Client: What surface of the target does this binder cover?

Consultant: It lies across a set of beta strands and their neighboring loops, where aromatic side chains sit among charged ones. The target is a Vibrio chemotaxis protein, possibly just one domain of it.

Client: Here is the target sequence: MKIEGLILDKSDITAEVKKRFVTEQMFMVGKVNLITTNPTQTITFHVSEELWSDGRGAESLLSLVGQRTTFDLEFKQFNYCDKEGHHLEITGFHLFKLPSVSPMKS

And here is the starting minibinder, 89 residues long: SNNYLSPEIIEAIRFILRFMRNNGGDEKDIEEVERLIEQRADADYVVRVLGEAMDEFAMEQGGGSFDEIDKYLEDLYEDLKELVRRQQQ

Backbone model:
Amino acid sequence: MKIEGLILDKSDITAEVKKRFVTEQMFMVGKVNLITTNPTQTITFHVSEELWSDGRGAESLLSLVGQRTTFDLEFKQFNYCDKEGHHLEITGFHLFKLPSVSPMKS
Amino acid sequence: SNNYLSPEIIEAIRFILRFMRNNGGDEKDIEEVERLIEQRADADYVVRVLGEAMDEFAMEQGGGSFDEIDKYLEDLYEDLKELVRRQQQ
């Protein structure tokens, strides 16, 4: 889905280091706070390791700070049962692809 | 030897594969594990291949945004490894 919004500040783009549970290799993902339009609200979307790309995805997102941009987001939902039998549901937004802005290829 | 795919181990693997398939898992990874089950591959090897697919799934679908799903997958994988260990004793 396409959501129009604004990244207010560079501090709204953060990295998180995760560990693979089989290979134990560390990898890096991203998290972005976005102020949307129509309605106006704050949402968080997540950036996969592939799109974060060792910080190159962060650079693309940083270039958008202060610019109202349309983001391609995917809404994800998981349902599972915990060991006590409680049915749980988790939802969140994930970046589908990095946005295109002005030509900026080097 | 004690490294065969028992029906209990196969059921546990297929449960994880079903969860991954239902939640956007890569069909190539899932099909490879299913092929190994059909070939009666070594249980430790199949579990390792599945674990690597689960790592990729967690990174793409749950990693960084769904800590609860990452923990759920880790618990399923640890339970599976325990089934294999108990068979080898």
């Amino acid at each position: 889905m396409k959501i129009e919004g604004l990244i207010l500040d560079k501090s709204d783009i953060t990295a998180e280091v995760k560990k693979r549970f089989v290979t134990e290799q560390m990898f890096m993902v991203g998290k972005v706070n976005l102020i949307t339009t129509n309605p106006t609200q704050t949402i968080t979307f997540h950036v996969s390791e592939e799109l974060w790309s060792d910080g190159r995805g962060a650079e693309s997102l940083l270039s958008l700070v202060g610019q109202r941009t349309t983001f391609d987001l995917e809404f994800k939902q998981f349902n599972y049962c915990d060991k006590e039998g409680h049915h749980l549901e988790i939802t969140g937004f994930h970046l589908f692809k990095l946005p295109s802005v002005s030509p900026m290829k080097s | 030897s004690n490294n065969y795919l028992s029906p209990e181990i196969i059921e546990a693997i297929r449960f994880i594969l079903r969860f991954m398939r239902n939640n956007g898992g890569d069909e190539k990874d899932i099909e490879e594990v299913e092929r190994l089950i059909e070939q009666r591959a070594d249980a430790d090897y199949v579990v390792r291949v599945l674990g690597e697919a689960m790592d990729e799934f967690a990174m793409e679908q749950g990693g960084g945004s769904f800590d609860e799903i990452d923990k759920y997958l880790e618990d399923l994988y640890e339970d599976l490894k325990e089934l294999v260990r108990r068979q080898q004793q």

Consultant: Every structure, gain, loss and tie we discuss is a computational estimate, not a measurement. Each design mutates the parent sequence, meaning the best binder so far.

Client: Tell me what Asp70 to Tyr does to predicted affinity for the target.

Consultant: The prediction raises it greatly. In helix 4, the binder's Asp70 makes a salt bridge with target Lys18. Tyrosine instead rests against target Lys18 and Phe21 and hydrogen bonds to the backbone of target Lys19. A ring with a polar tip seems to suit this mixed patch better than a charge does, despite some contacts lost elsewhere. Tyr70 joins the parent sequence.

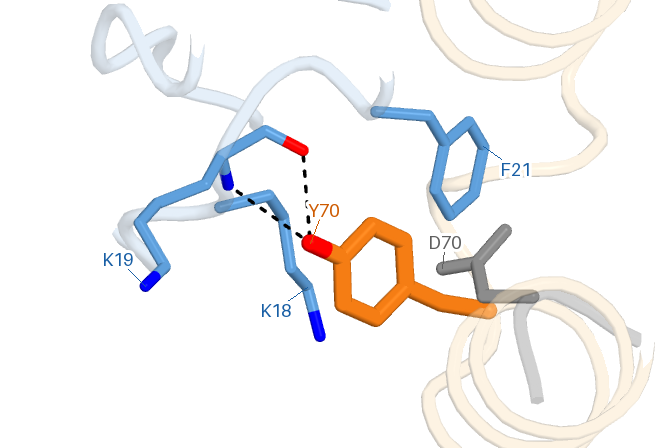
Asp70 to Tyr, with the old side chain gray, the new one orange, and target Lys18, Lys19 and Phe21 blue. These views use one predicted model apiece and draw its polar contacts as dashes; only those that persist from model to model count as bonds in the text.

Client: Does Gln61 to His weaken predicted binding?

Consultant: No, it is predicted to strengthen it. In helix 3, glutamine only grazes target Lys76 and Phe78, whereas His61 hydrogen bonds to that lysine through its own backbone. Binder Ser65 and Ile69 also gain contact with target Val29 and Ile90, respectively, so the benefit may lie in how this stretch settles. His61 is carried forward.

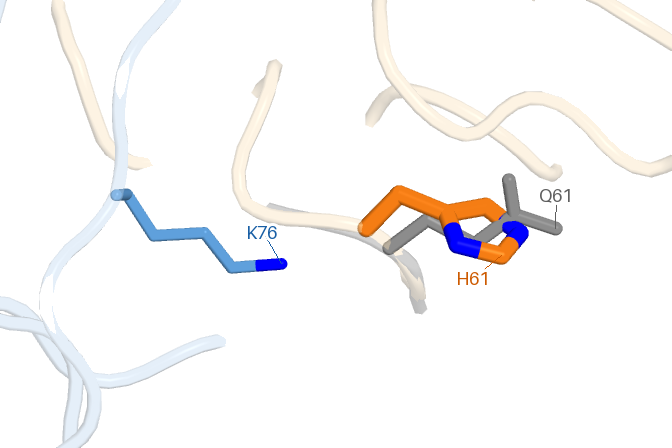
Gln61 to His, beside target Lys76.

Client: Tag the design with Arg48 to His, Gly51 to Pro and Glu74 to Lys as better, worse or a tie.

Consultant: Far worse, as computed, and it is dropped. All three original residues sit at the fringe of the target's Phe21 and Val22 loop, and the variant cannot be placed reliably. Proline may disrupt helix 3, since it lacks the backbone hydrogen a helix needs, but its effect is not isolated.

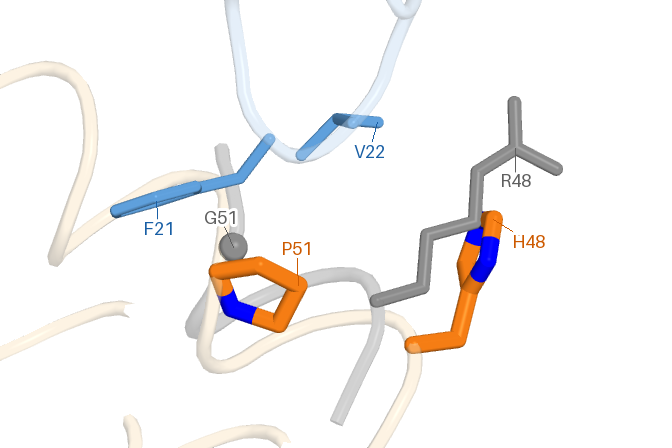
Gly51 to Pro and Arg48 to His, near target Phe21 and Val22.

Client: What does Met59 to Asp do to modelled affinity?

Consultant: It lowers it in the model, so Met59 stays. From helix 3, methionine lies against target Arg20, Phe27 and Glu49. Aspartate pairs with the arginine but leaves the ring and puts a negative charge near the glutamate. The salt bridge probably cannot repay those costs.

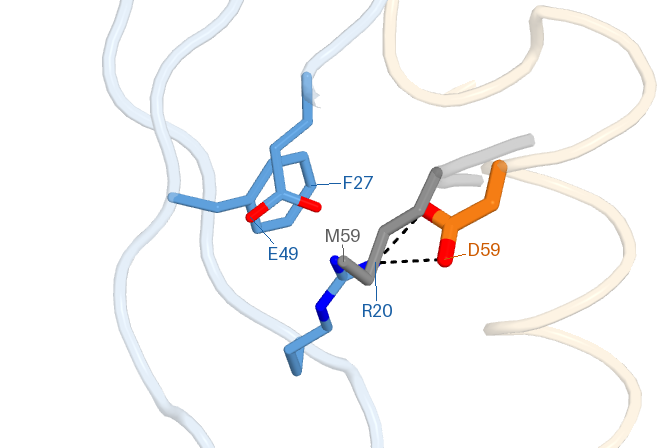
Met59 to Asp, with target Arg20, Phe27 and Glu49.

Client: Do Asn23 to Ala, Ala58 to Leu and Tyr72 to Lys together weaken predicted binding?

Consultant: Yes, the predicted loss is large, and none is kept. Binder Asn23, in helix 1, and Tyr72, in helix 4, hydrogen bond to the target backbone at Asn79 and Cys81, respectively. Their replacements still touch the target but lose those bonds. Leu58 adds packing from helix 3 against target Phe21 and Phe27, while its neighbors lose some. The missing bonds are plausible culprits, though the effects cannot be separated.

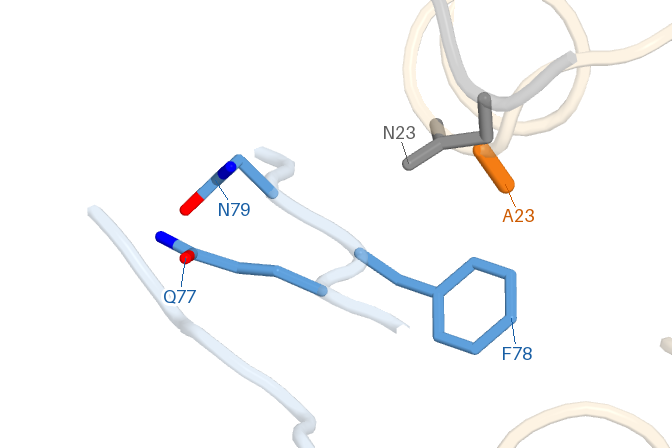
Asn23 to Ala, with target Gln77, Phe78 and Asn79.

Client: Is Tyr72 to His on its own better, worse or a tie?

Consultant: Worse, by prediction. Either ring lies against target Tyr80, but only tyrosine bonds to the backbone of target Cys81. Histidine is probably too short to do both jobs, and the parent sequence keeps Tyr72.

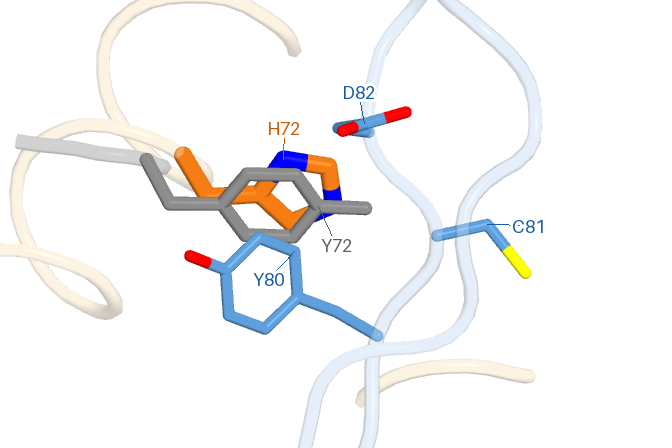
Tyr72 to His, with target Tyr80, Cys81 and Asp82.

Client: Tell me what Phe66 to Asp does to computed affinity.

Consultant: Computed affinity falls, so the parent sequence stands. From a binder loop, phenylalanine covers target His46, Lys76, Phe78 and Gly92. The small, charged aspartate only skims the surface, and binder Met59 loses contacts too. Lost packing is the likely cost, despite new salt bridges elsewhere.

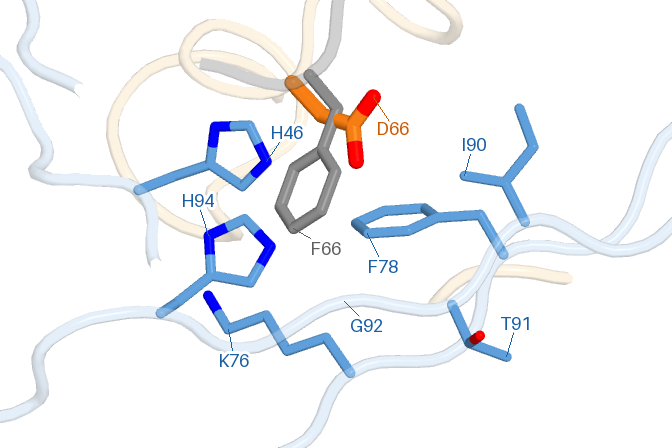
Phe66 to Asp, with target residues including His46, Lys76, Phe78 and Gly92.

Client: Does Phe15 to Leu weaken modelled binding?

Consultant: Yes, sharply in the model, so Phe15 stays. This helix 1 residue only brushes target Cys81, and leucine makes no lasting contact. That does not explain so large a loss. Perhaps the ring supports the binder's own fold.

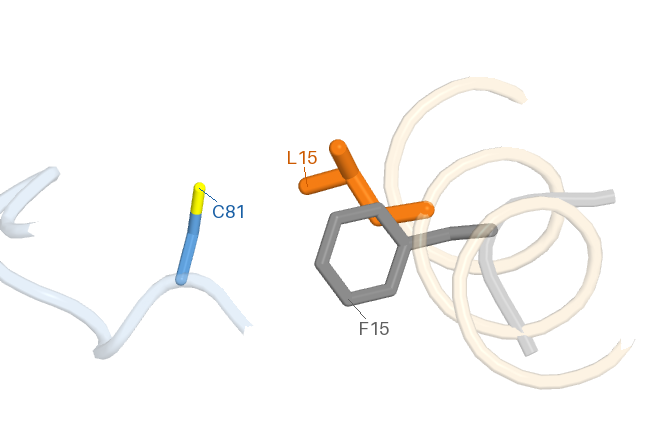
Phe15 to Leu, near target Cys81.

Client: How would you tag Glu74 to Ile: better, worse or a tie?

Consultant: It is predicted to be worse and is set aside. From helix 4, glutamate hardly reaches target Phe21, while isoleucine sits against it. That looks chemically sensible, so the contacts leave this result unexplained.

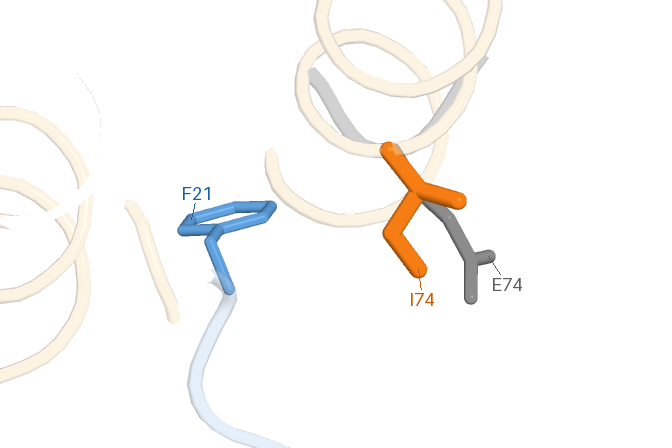
Glu74 to Ile, beside target Phe21.

Client: What do Phe15 to Pro, His61 to Val and Leu73 to Phe do to predicted affinity?

Consultant: The prediction drops steeply, and none is retained. Val61 keeps the backbone bond to target Lys76 and adds contact with target Phe78, while Phe73, like leucine, meets target Phe21. However, Pro15 has no stable target contact, and binder Tyr70 and Tyr72 lose their bonds to the target backbone. Since leucine at position 15 also fares badly, I suspect the loss of Phe15, perhaps compounded by proline straining helix 1.

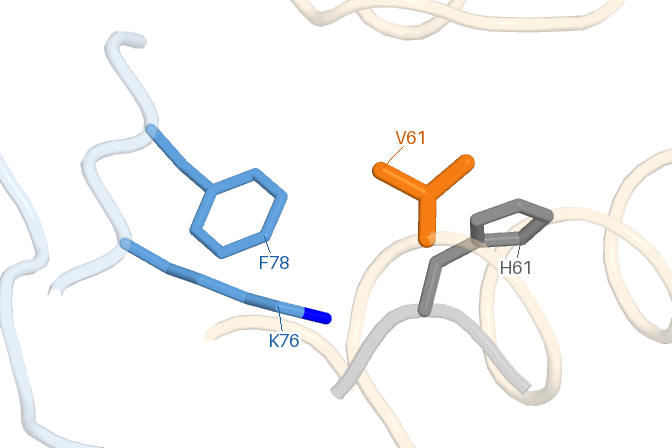
His61 to Val, with target Lys76 and Phe78.

Client: Do Gly63 to Ala, Phe66 to Asp and Asp67 to Ser weaken predicted binding?

Consultant: No, predicted binding strengthens, and all three enter the parent sequence. In the loop, Ala63 settles against target Phe78, which glycine scarcely reaches. In helix 4, Asp67 pairs with target Lys18 but sits near the like charge of target Glu16. Neutral serine hydrogen bonds to both, presumably easing repulsion. Binder Ser65 also gains a hydrogen bond to target His94.

Asp66 still makes little contact, and alone it is worse in this same parent sequence. The gain therefore seems to depend on Ala63, Ser67 or both.

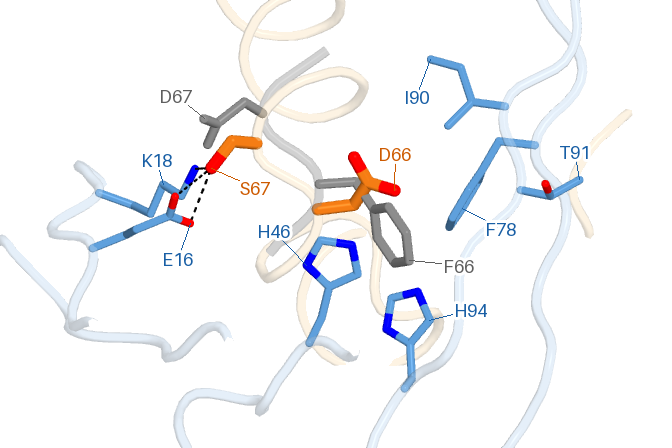
Phe66 to Asp and Asp67 to Ser, with target residues including Glu16, Lys18, Phe78 and His94.

Client: Tag Tyr77 to Pro as better, worse or a tie.

Consultant: Far worse in the prediction, so Tyr77 stays. Tyrosine leans on target Phe21, whereas the proline variant has no dependable placement. It removes an aromatic partner and probably distorts helix 4, which carries much of the interface.

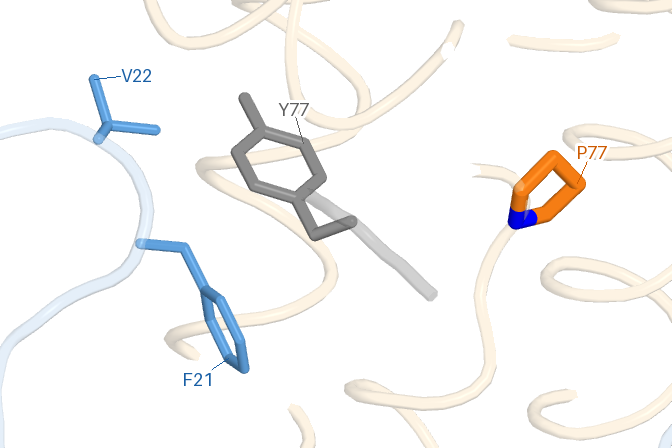
Tyr77 to Pro, laid onto the earlier design's pose, with target Phe21 and Val22.

Client: Tell me what Arg48 to Ile does to expected affinity.

Consultant: Expected affinity is about unchanged, and Arg48 remains. Either side chain only grazes target Val22 from helix 3, which suggests that this position contributes little to the interface.

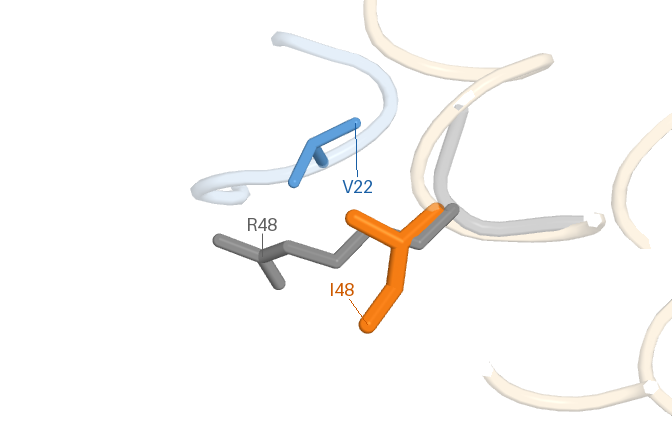
Arg48 to Ile, near target Val22.

Client: Do Gly62 to Met, Glu68 to Val and Glu74 to Asp weaken computed binding?

Consultant: Yes, the computed loss is large, and all are discarded. Met62 reaches target Phe78, which glycine hardly touches, but binder Ala63 loses that contact and Tyr70 leaves target Phe27. Val68 keeps glutamate's contact with target Ile90. Asp74 trades the packing that Glu74 now makes against target Phe21 for a salt bridge with target Lys19. A crowded loop or that trade could be responsible, but neither is isolated.

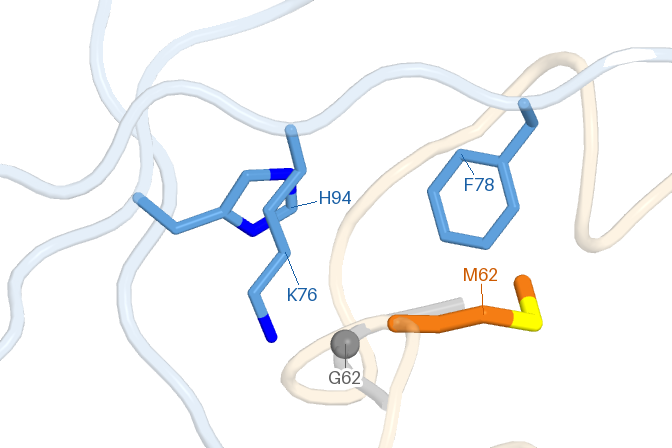
Gly62 to Met, with target Lys76, Phe78 and His94.

Client: Is Tyr70 to Trp better, worse or a tie?

Consultant: Worse, as modelled, so Tyr70 stays. Both rings contact target Lys18, Phe21 and Phe27, but tryptophan loses the bond to the backbone of target Lys19. Binder Ile69 also loses contact with target Tyr80. The site appears to reward tyrosine's size and hydroxyl over extra bulk.

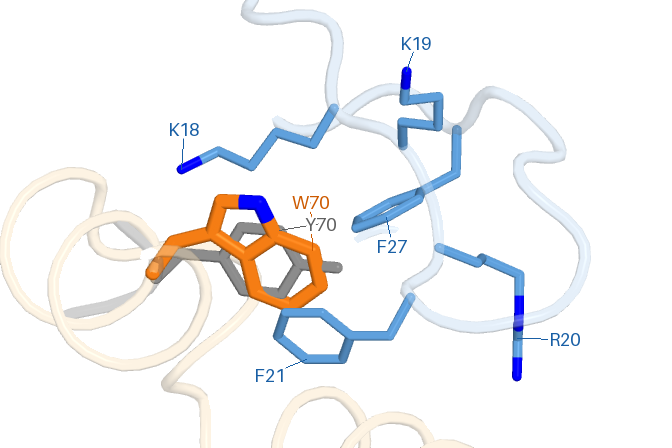
Tyr70 to Trp, with target Lys18, Lys19, Arg20, Phe21 and Phe27.

Client: What do Met54 to Gln, Glu60 to Ala and Lys81 to Glu do to predicted affinity?

Consultant: They are predicted to lower it greatly and are not adopted. In the parent sequence, helix 3 sets Met54 against target Phe21 and Glu60 just within reach of target Lys76, while Lys81 in helix 4 pairs with target Glu24. The variant has no trustworthy bound arrangement. Making a greasy contact polar and reversing a paired charge could both hurt, but their shares are unknown.

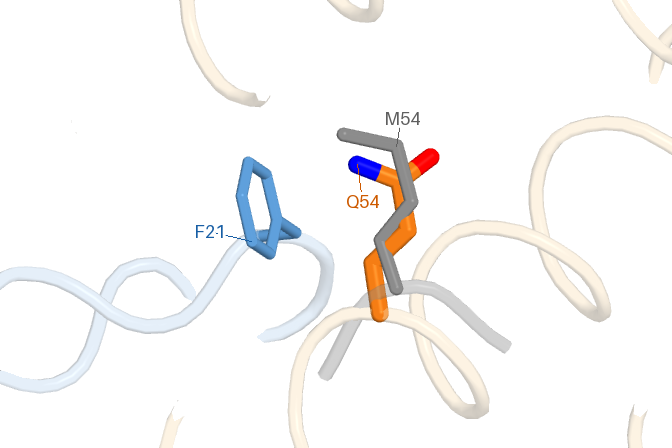
Met54 to Gln, beside target Phe21.

Client: Which design comes out best overall?

Consultant: The one combining Gln61 to His, Gly63 to Ala, Phe66 to Asp, Asp67 to Ser and Asp70 to Tyr, which is predicted to be far better than the start. Its sequence is: SNNYLSPEIIEAIRFILRFMRNNGGDEKDIEEVERLIEQRADADYVVRVLGEAMDEFAMEHGAGSDSEIYKYLEDLYEDLKELVRRQQQ

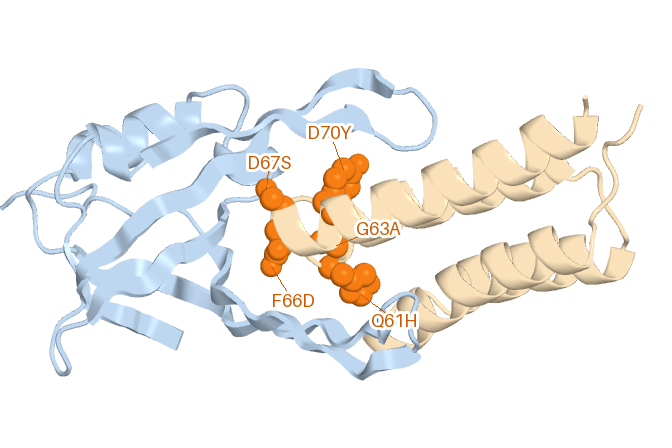
The final complex, with the target pale blue, the binder pale orange and side chains that differ from the start as orange spheres.

Client: So what does this target want from a binder?

Consultant: The predictions favor hydrophobic cover for its aromatic patches. Binder Met54, Tyr70, Leu73 and Tyr77 surround target Phe21, while binder Phe19, Phe57, Ala63, Ile69 and Tyr72 cover target Phe78 and Tyr80.

They also favor hydrogen bonds to the target backbone. The clearest cases are the tyrosines at binder positions 70 and 72, which pack and bond at once, and binder Asn23 and Asp55 make such bonds too. A small, neutral, polar side chain at binder position 67 appears to suit target Glu16 and Lys18, though that evidence comes from a combined change. His61 is favored over glutamine, and Phe15 is worth keeping despite its slight contact.

The predictions argue against prolines in the helices, extra bulk at position 70, isoleucine at 74, and giving up packing for a salt bridge that sits beside a like charge on the target.